Walking a nanobody across a strand, a loop and a helix, one trial at a time

The target is a DUF2093 domain-containing protein from an Alphaproteobacteria bacterium, and the sequence shown may be one domain of it. The binder, a nanobody, covers a continuous patch made of two strand segments, the loop between them, and a helix with the short acidic tail that follows it. Structures and outcomes alike are computed, not measured: each effect was judged by how a structure prediction model scored one interface against another. Whether any of these designs binds is unknown.

Target sequence: MDEMFREAKLYYNLASFDVISPGTYVICSVTGLRVLLQDLKYWNAERQEPYANPKAMLQRHTDLMEQD

Starting nanobody sequence: QVQLVESGGGLVQAGDSLRLSCAASGRTFSKHAMGWFRQALGKEREFVAVISSIVGITYYTDSVKGRFTISRDNAKNTVYLQMNSLKPEDTAVYYCARPRRFAPLNNTSESAYEYWGQGTQVTVSS

Structure prediction before any mutation:
Amino acid sequence: MDEMFREAKLYYNLASFDVISPGTYVICSVTGLRVLLQDLKYWNAERQEPYANPKAMLQRHTDLMEQD
Amino acid sequence: QVQLVESGGGLVQAGDSLRLSCAASGRTFSKHAMGWFRQALGKEREFVAVISSIVGITYYTDSVKGRFTISRDNAKNTVYLQMNSLKPEDTAVYYCARPRRFAPLNNTSESAYEYWGQGTQVTVSS
Repeated sequence: MDEMFREAKLYYNLASFDVISPGTYVICSVTGLRVLLQDLKYWNAERQEPYANPKAMLQRHTDLMEQD
Repeated sequence: QVQLVESGGGLVQAGDSLRLSCAASGRTFSKHAMGWFRQALGKEREFVAVISSIVGITYYTDSVKGRFTISRDNAKNTVYLQMNSLKPEDTAVYYCARPRRFAPLNNTSESAYEYWGQGTQVTVSS
């Protein structure tokens, strides 16, 4: 029986994350893709944003550098 | 504001290729993702493809994967849709569109897109 098909709520530190509300995945802010917590390796702690992969992280970074 | 103008549509036979272009006005083209939608007669407008700004992350609707390629040239303020192996079901008016900044790329809803072109007709005969 599938016990965990819910979005987790995490708090992101620079090198780790803490679980605020239990779940199995987060949603990449750039792509909208689900990222299983076990696969989650990329995030921005300042913005509290998870990313699916390095390209998504880079895309958000470049978007923010060109803002205004 | 932004104006989007599509071109490159036409009448072709099944199996042919076409390349659509979308020229964008304004000075912020390189900061925004760009997408393509299409609308067949009597149907709702549907998402086709999107490409992110600098990094070029792409997302396609399933029915066009492997046949269509979205690309962009930021120096020319232009986004392209290369359409290969065209089928009669690809017949539609094709629209260039620009999503809200920071909308997730896989948000394929029309409501995620704030600017639209006038459309270009693509007709694929069998």

Residues are numbered sequentially along each chain, not by an antibody scheme. On the target, the strand side of the patch includes Ile27, Cys28, Gly32 and Leu33, with Ser29, Val30 and Thr31 in the loop. The helix side runs from Lys55 to Leu64 and leads into Met65, Glu66 and Gln67. The starting nanobody met this surface with three loops. From CDR1, Lys31 reached the tail. From CDR2, Ser52, Ser53, Ile54, Val55 and Ile57 lay against the helix. From CDR3, Arg101 and Phe102 sat near the helix end, while Leu105 and Asn106 ran along the target's loop and strand. In what follows, "the template" is the best design so far, and each trial was compared with it.

Trial 1 made two replacements in the nanobody, Arg27 to His in CDR1 and Arg101 to Lys in CDR3. The pair was computed to be favorable and became the template. Residue 27 had no steady contact with the target before or after. Arg101 had used its side chain to hydrogen-bond to the backbone of target Asp63 and had lain against Gln67; Lys101 only grazed Asp63, Glu66 and Gln67. Elsewhere, binder Ile54 gained packing on Thr62. The contacts do not explain the gain, and the two replacements were not separated.

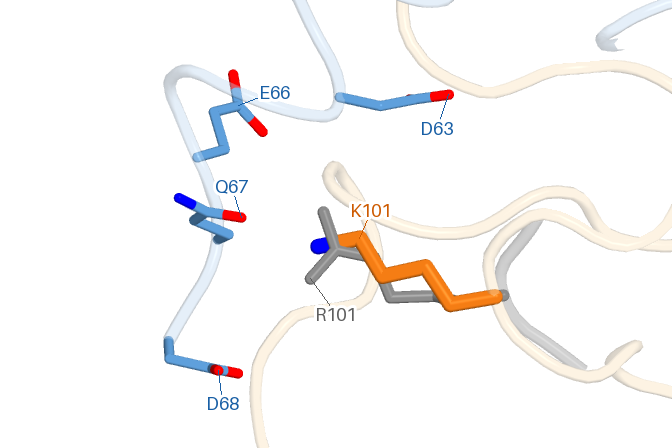
Binder replacement Arg101 to Lys, with the old side chain in gray, the new one in orange, and target residues Asp63, Glu66, Gln67 and Asp68 in blue. Dashes in these pictures mark polar contacts in a single prediction; the text counts only contacts that most of the models share.

Trial 2 combined two CDR3 replacements, Lys101 to Arg and Ala103 to Pro. Together they were computed to be unfavorable, so the template stayed as it was. Arg101 found no steady partner here, and residue 103 made only slight contact with target Val30 in either form. The binder's Ile57 gained packing on Ala56, but Ile54 lost Thr62 and Phe102 lost Arg60. Those two losses may account for the result, though they do not show which replacement was responsible.

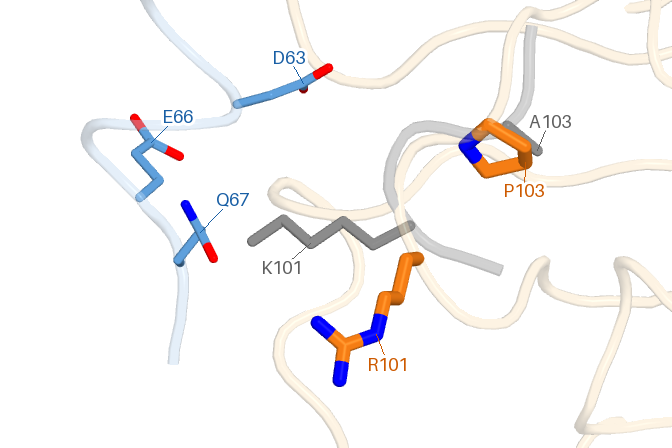
Binder replacements Lys101 to Arg and Ala103 to Pro, with target residues Asp63, Glu66 and Gln67.

Trial 3 paired Lys31 to Tyr in CDR1 with Asn106 to Leu in CDR3. This was computed to be strongly unfavorable, and the template was kept. Lys31 had packed on target Glu66 and hydrogen-bonded through its side chain to that residue's backbone. Asn106 had paired backbone to backbone with Thr31, while its side chain hydrogen-bonded to the backbone of Gly32 and packed there. The model could not place the variant dependably, so its new contacts cannot be read. Leucine's side chain cannot form hydrogen bonds, which may have contributed, but the pair leaves the cause open.

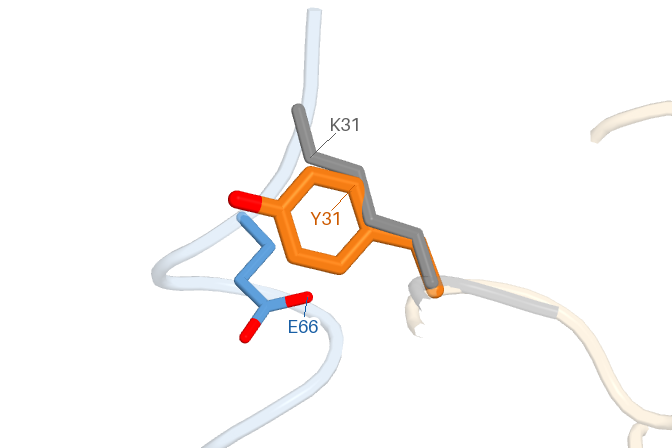
Binder replacement Lys31 to Tyr, laid onto the earlier design's pose, with target residue Glu66.

Trial 4 changed two neighbors in CDR2, Ser53 to Ile and Ile54 to Leu. The combination was computed to be strongly unfavorable; the template did not change. Ser53 had hydrogen-bonded to target Gln59 and Asp63, and Ile54 had packed on Thr62. With both replaced, no reliable arrangement on the target emerged. Isoleucine is much bulkier than serine, so crowding at position 53 is a plausible reason, but the change at 54 cannot be excluded.

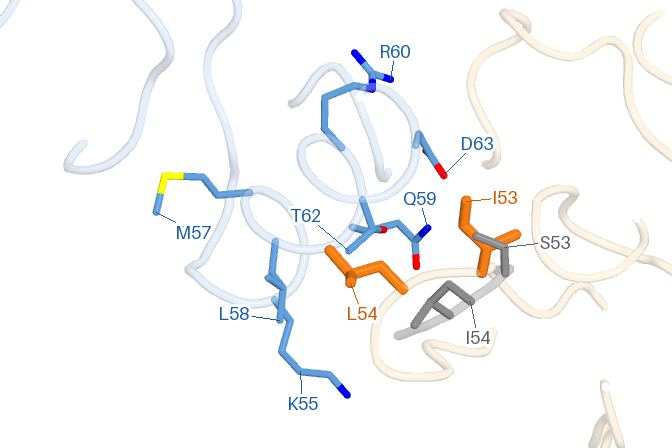
Binder replacements Ser53 to Ile and Ile54 to Leu, laid onto the earlier design's pose, with target residues Lys55, Met57, Leu58, Gln59, Arg60, Thr62 and Asp63.

Trial 5 made one CDR2 replacement, Val55 to Ser. On its own it was computed to be strongly unfavorable, and the template stood. The binder's Val55 had packed on target Lys55, Leu58 and Gln59, and its backbone had hydrogen-bonded to Gln59. The serine variant had no trustworthy placement. Serine is smaller and more polar than valine, so the likely problem is lost nonpolar cover over the helix.

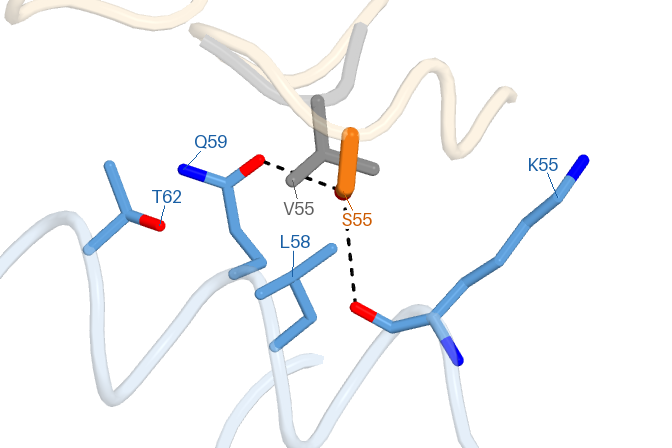
Binder replacement Val55 to Ser, with target residues Lys55, Leu58, Gln59 and Thr62.

Trial 6 returned to CDR1 and CDR3 with Lys31 to Arg and Asn106 to Pro. The result was computed to be strongly unfavorable, leaving the template in place. At stake were Lys31's contacts with target Glu66 and Asn106's hydrogen bonds to Thr31 and Gly32. Again the model gave no settled complex. Arginine keeps lysine's positive charge, whereas proline lacks asparagine's polar side chain. That makes position 106 the more suspect, though the trial does not isolate it.

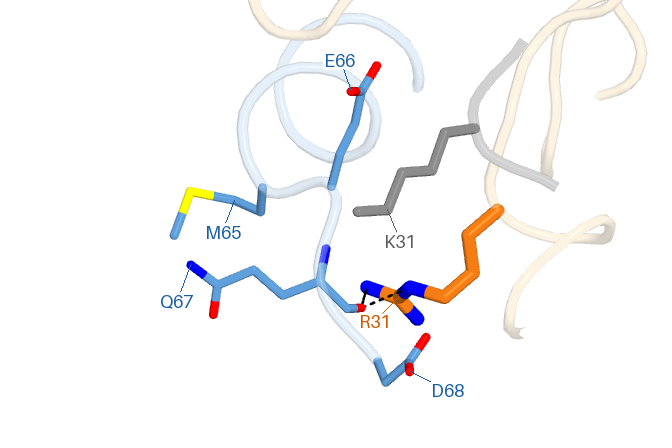
Binder replacement Lys31 to Arg, with target residues Met65, Glu66, Gln67 and Asp68.

Trial 7 tested Ser53 to Val in CDR2 alone. It was computed to be strongly unfavorable, and the template was retained. Ser53 had hydrogen-bonded to target Gln59 and Asp63; the valine variant could not be placed with confidence. Valine is larger than serine, and the added bulk probably does not fit well where this loop meets the helix.

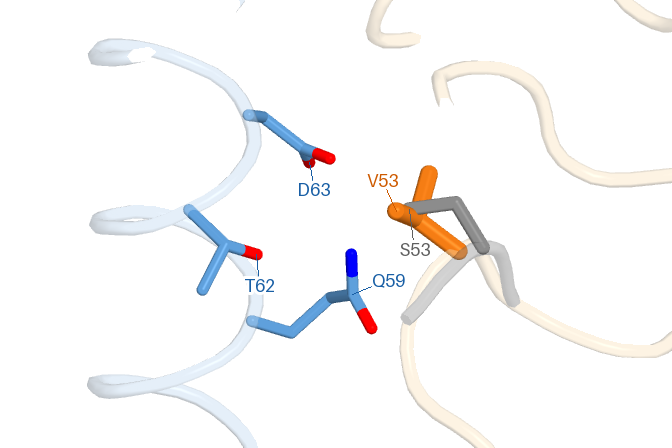
Binder replacement Ser53 to Val, laid onto the earlier design's pose, with target residues Gln59, Thr62 and Asp63.

Trial 8 joined two CDR3 replacements, Lys101 to Arg and Pro104 to Leu. The pair was computed to be favorable and became the new template. Arg101 now formed a salt bridge with target Asp68, where Lys101 had made only weak contact with Asp63, Glu66 and Gln67. Leu104 packed on Ser29 and Gly32, which Pro104 had merely skimmed along with Val30 and Thr31. The binder's Leu105 also gained packing on Thr31, while Phe102 lost Leu64. Opposite charges at 101 and a larger nonpolar side chain at 104 both plausibly helped, but their shares are unknown.

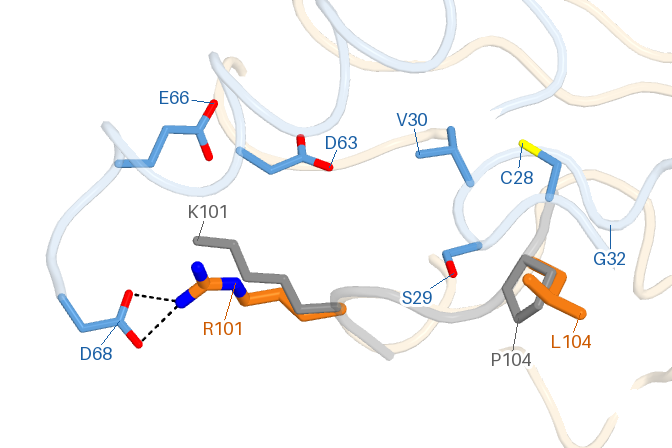
Binder replacements Lys101 to Arg and Pro104 to Leu, with target residues Cys28, Ser29, Val30, Gly32, Asp63, Glu66 and Asp68.

Trial 9 replaced Ser53 with Gly in CDR2. This single change was computed to be favorable, and the design was carried forward as the template. Ser53 had hydrogen-bonded to target Gln59; Gly53 only touched that residue lightly. Phe102 recovered its packing on Leu64, while Lys31 lost its packing on Glu66. A gain despite a lost hydrogen bond suggests that small size matters more here than polarity, which also fits the trouble with valine.

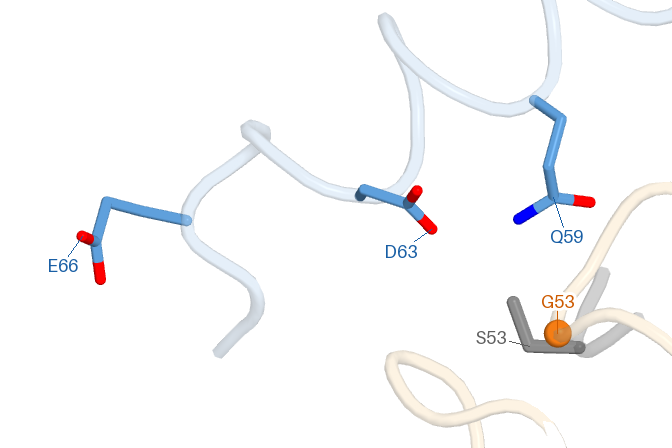
Binder replacement Ser53 to Gly, with target residues Gln59, Asp63 and Glu66.

Trial 10 combined Ile54 to Ser in CDR2 with Ala103 to Trp in CDR3. Together they were computed to be strongly unfavorable, and the template remained. Ile54 had packed on target Thr62, and Ala103 had made slight contact with Val30. Neither new side chain had a dependable position. Serine offers less nonpolar surface and tryptophan adds much bulk; either could have done the harm.

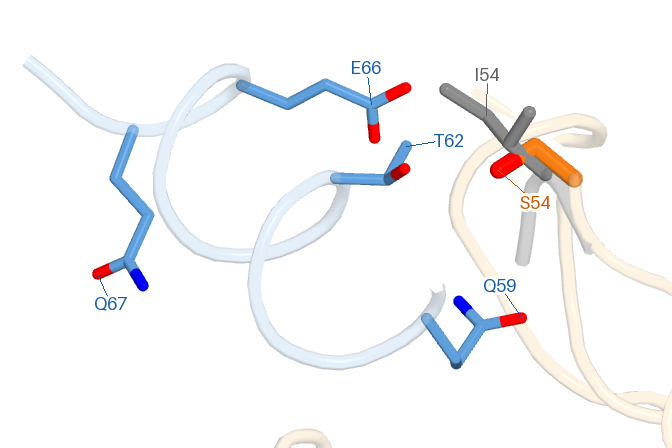
Binder replacement Ile54 to Ser, with target residues Gln59, Thr62, Glu66 and Gln67.

Trial 11 replaced Leu104 with Arg in CDR3. It was computed to be neutral, neither favorable nor unfavorable, so the template was not updated. Leu104 had packed on target Ser29 and Gly32; Arg104 packed on Ile27 and Gly32 instead. Lys31 lost its packing on Gln67. Both side chains are long enough to cover part of this surface, which may be why the charge made little difference.

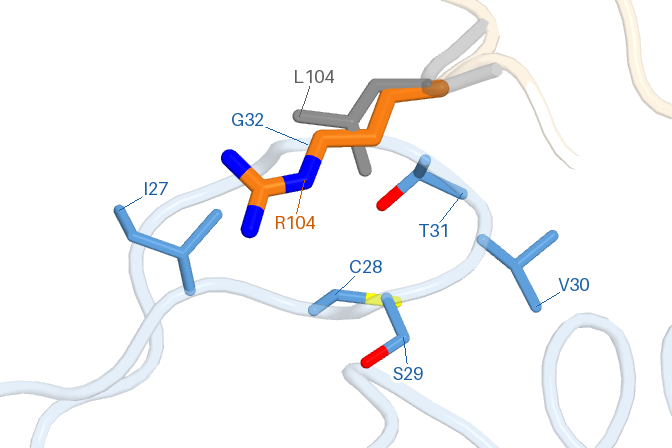
Binder replacement Leu104 to Arg, with target residues Ile27, Cys28, Ser29, Val30, Thr31 and Gly32.

Trial 12 made the replacements Ser52 to Gly in CDR2 and Leu105 to Ile in CDR3. The outcome was computed to be strongly unfavorable, and the template held. Ser52 had hydrogen-bonded to and packed on target Gln59. Leu105 had paired backbone to backbone with Val30 and packed on Val30 and Thr31. No firm pose was found for the variant. Glycine has no side chain to cover Gln59, a possible cause, but the isoleucine came with it.

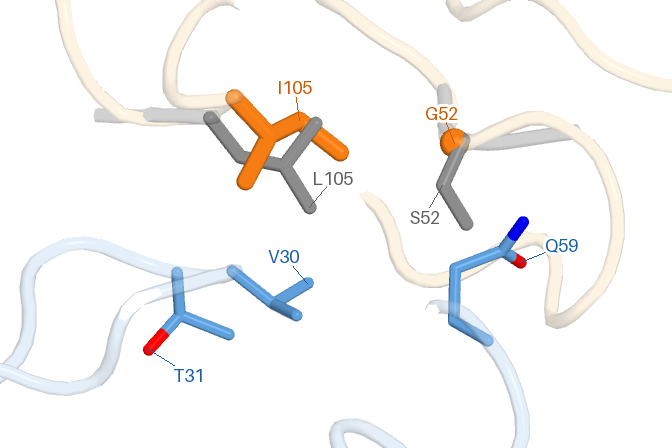
Binder replacements Ser52 to Gly and Leu105 to Ile, laid onto the earlier design's pose, with target residues Val30, Thr31 and Gln59.

Trial 13 put glycine at two contact positions, Val55 to Gly in CDR2 and Asn106 to Gly in CDR3. It was computed to be strongly unfavorable; the template was unchanged. The template's Val55 packed on target Lys55, Leu58 and Gln59, and its Asn106 side chain hydrogen-bonded to the backbone of Gly32. The variant's placement was too uncertain to interpret. Glycine supplies neither valine's nonpolar surface nor asparagine's polar group, so both changes are suspects.

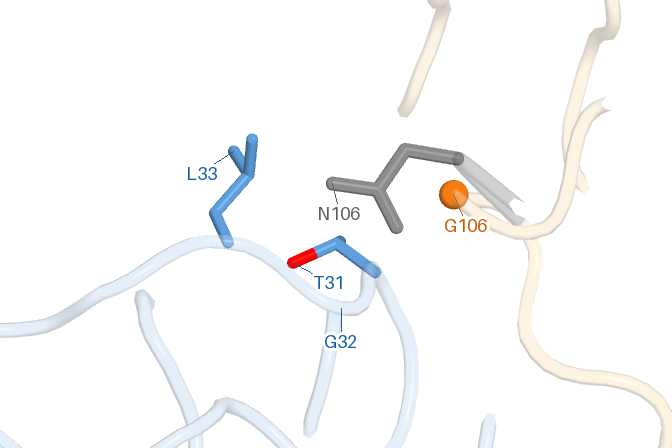
Binder replacement Asn106 to Gly, with target residues Thr31, Gly32 and Leu33.

Trial 14 changed Phe102 to Tyr and Leu104 to Ile, both in CDR3. The pair was computed to be unfavorable, though not severely, and the template stayed. Tyr102 kept the packing of Phe102 on target Arg60, Asp63 and Leu64. Ile104 packed on Thr31 instead of Ser29 and Gly32, and Lys31 lost Gln67. The visible losses lie away from residue 102, but that does not clear the tyrosine of blame.

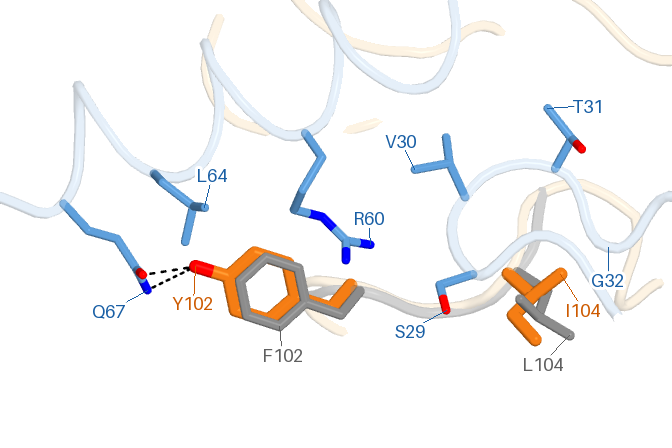
Binder replacements Phe102 to Tyr and Leu104 to Ile, with target residues Ser29, Val30, Thr31, Gly32, Arg60, Leu64 and Gln67.

Trial 15 tested Arg101 to Ile in CDR3 by itself. It was computed to be strongly unfavorable, and the template was kept. Arg101's side chain had hydrogen-bonded to the backbone of target Asp63; Ile101 held no steady contact, and Ile54 lost its packing on Thr62. Isoleucine has neither charge nor hydrogen-bonding groups, a likely handicap beside the target's acidic residues.

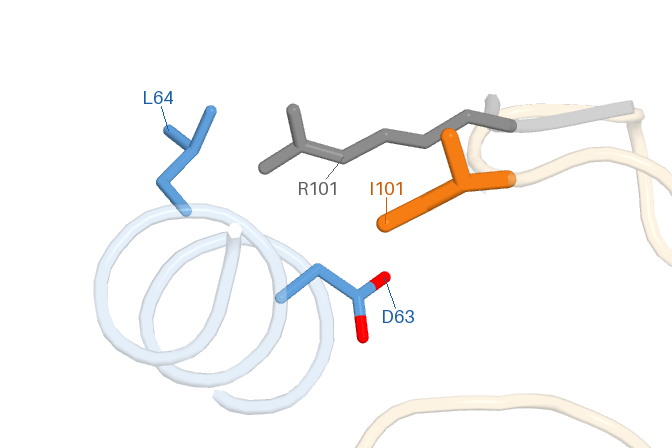
Binder replacement Arg101 to Ile, with target residues Asp63 and Leu64.

Trial 16 paired Leu104 to Ser with Asn106 to Gly, both in CDR3. This was computed to be strongly unfavorable, so the template carried on. Leu104 had packed on target Ser29 and Gly32, and Asn106 had bonded to Thr31 and Gly32. The variant did not settle into a credible pose. Both replacements shorten side chains along the same stretch, and lost cover is a reasonable but unseparated explanation.

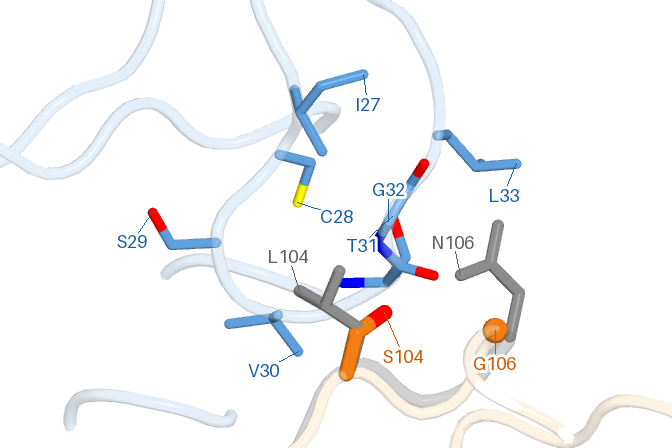
Binder replacements Leu104 to Ser and Asn106 to Gly, laid onto the earlier design's pose, with target residues Ile27, Cys28, Ser29, Val30, Thr31, Gly32 and Leu33.

Trial 17 introduced Gly53 to Ala in CDR2 and Ala103 to Phe in CDR3. Together they were computed to be strongly unfavorable, and the template was left alone. Gly53 had lightly touched target Gln59, and Ala103 had done the same with Val30. The model reached no firm answer on where the new side chains lay. Both additions increase bulk, phenylalanine far more than alanine, but the trial cannot divide the blame.

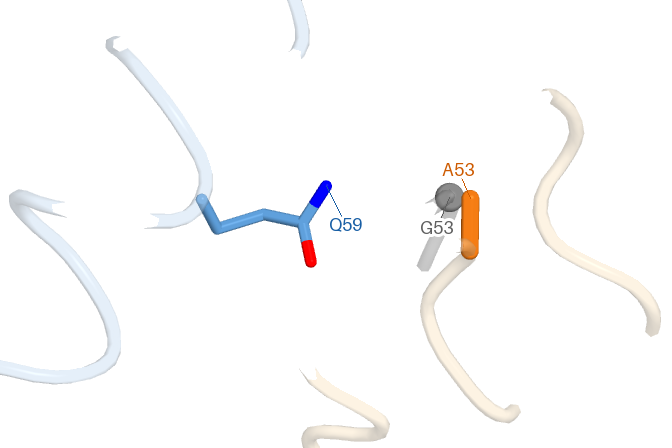
Binder replacement Gly53 to Ala, with target residue Gln59.

Trial 18 combined Gly53 to Val in CDR2 with Arg101 to Lys in CDR3. It was computed to be strongly unfavorable, and the template persisted. The replacements put at risk a light touch on target Gln59 and the side-chain hydrogen bond to the backbone of Asp63. No reliable pose resulted. Valine's bulk is the likelier cause, since it also failed alone in place of serine, whereas lysine at 101 had been part of a favorable pair.

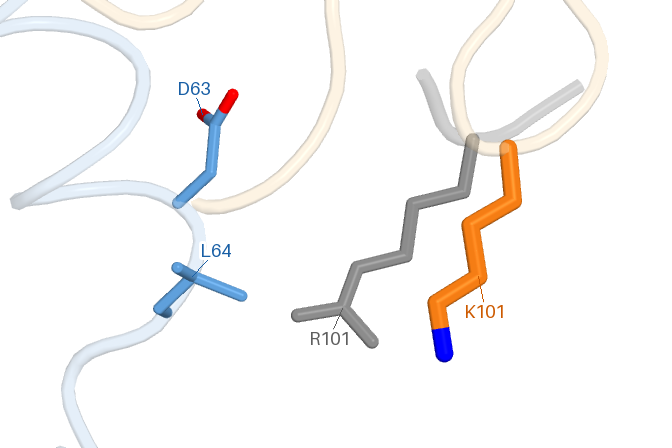
Binder replacement Arg101 to Lys, laid onto the earlier design's pose, with target residues Asp63 and Leu64.

Trial 19 replaced Ile57 with Phe in CDR2. Alone, it was computed to be strongly unfavorable, and the template was not changed. Ile57 had packed on target Lys55 and Gln59; Phe57 packed on Thr31 and Lys55. Lys31 exchanged Gln67 for Glu66, and Leu105 lost its packing on Val30 and Thr31. The large aromatic ring probably disturbed the neighboring CDR3 contacts.

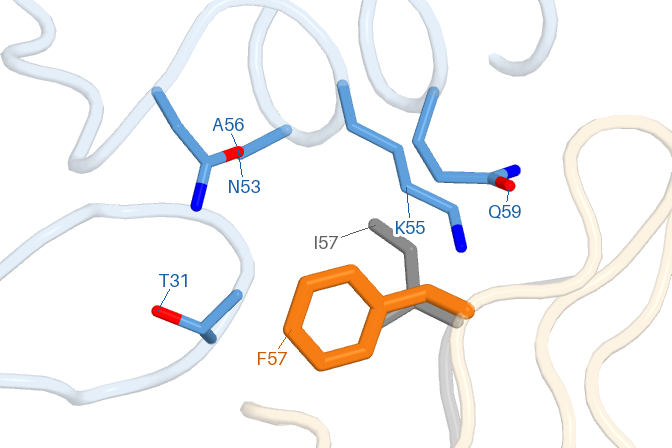
Binder replacement Ile57 to Phe, with target residues Thr31, Asn53, Lys55, Ala56 and Gln59.

The best design overall was the one from trial 9. It differs from the start by Arg27 to His, Ser53 to Gly and Pro104 to Leu; position 101 went to lysine and back to arginine. It was computed to be strongly favorable relative to the start, with moderate confidence in its predicted interface.

Final nanobody sequence: QVQLVESGGGLVQAGDSLRLSCAASGHTFSKHAMGWFRQALGKEREFVAVISGIVGITYYTDSVKGRFTISRDNAKNTVYLQMNSLKPEDTAVYYCARPRRFALLNNTSESAYEYWGQGTQVTVSS

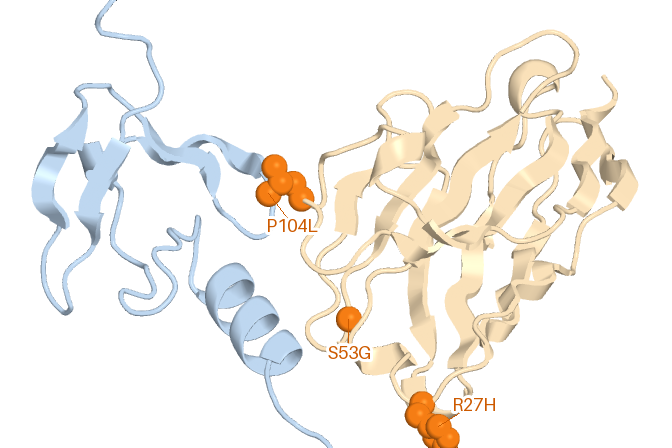
The whole final complex, with the target in pale blue, the binder in pale orange, and the side chains that differ from the start as orange spheres.

For this target, the predictions favor a binder that lays small and nonpolar CDR2 residues on the helix while CDR3 follows the loop and strand. Position 55 wants valine's nonpolar surface; serine alone was strongly unfavorable. Position 57 wants isoleucine, not a large aromatic ring. Position 53 wants glycine: valine failed alone, and isoleucine and alanine failed in pairs. Ser52 and Ile54 are best kept, though each was tested only alongside another change.

In CDR3, position 101 wants a positive charge near Asp63, Glu66 and Asp68. Arginine and lysine both appeared in favorable designs, while isoleucine did badly. At 104, leucine is the safest choice and arginine was its equal; isoleucine and serine appeared only in unfavorable pairs. Phe102 and Leu105 both pack on the target and have no proven substitute. Asn106 deserves particular caution: leucine, proline and glycine there all accompanied strongly unfavorable results, always with a second change. Larger residues at 103 also never helped, but were never tested alone.

Lys31 reaches the target's tail, yet its replacements always came with a change at 106, so its own importance remains open. So does the value of histidine at 27, which touches nothing steadily. The predictions advise against bulk at 53, lost nonpolar cover at 55, and lost charge at 101.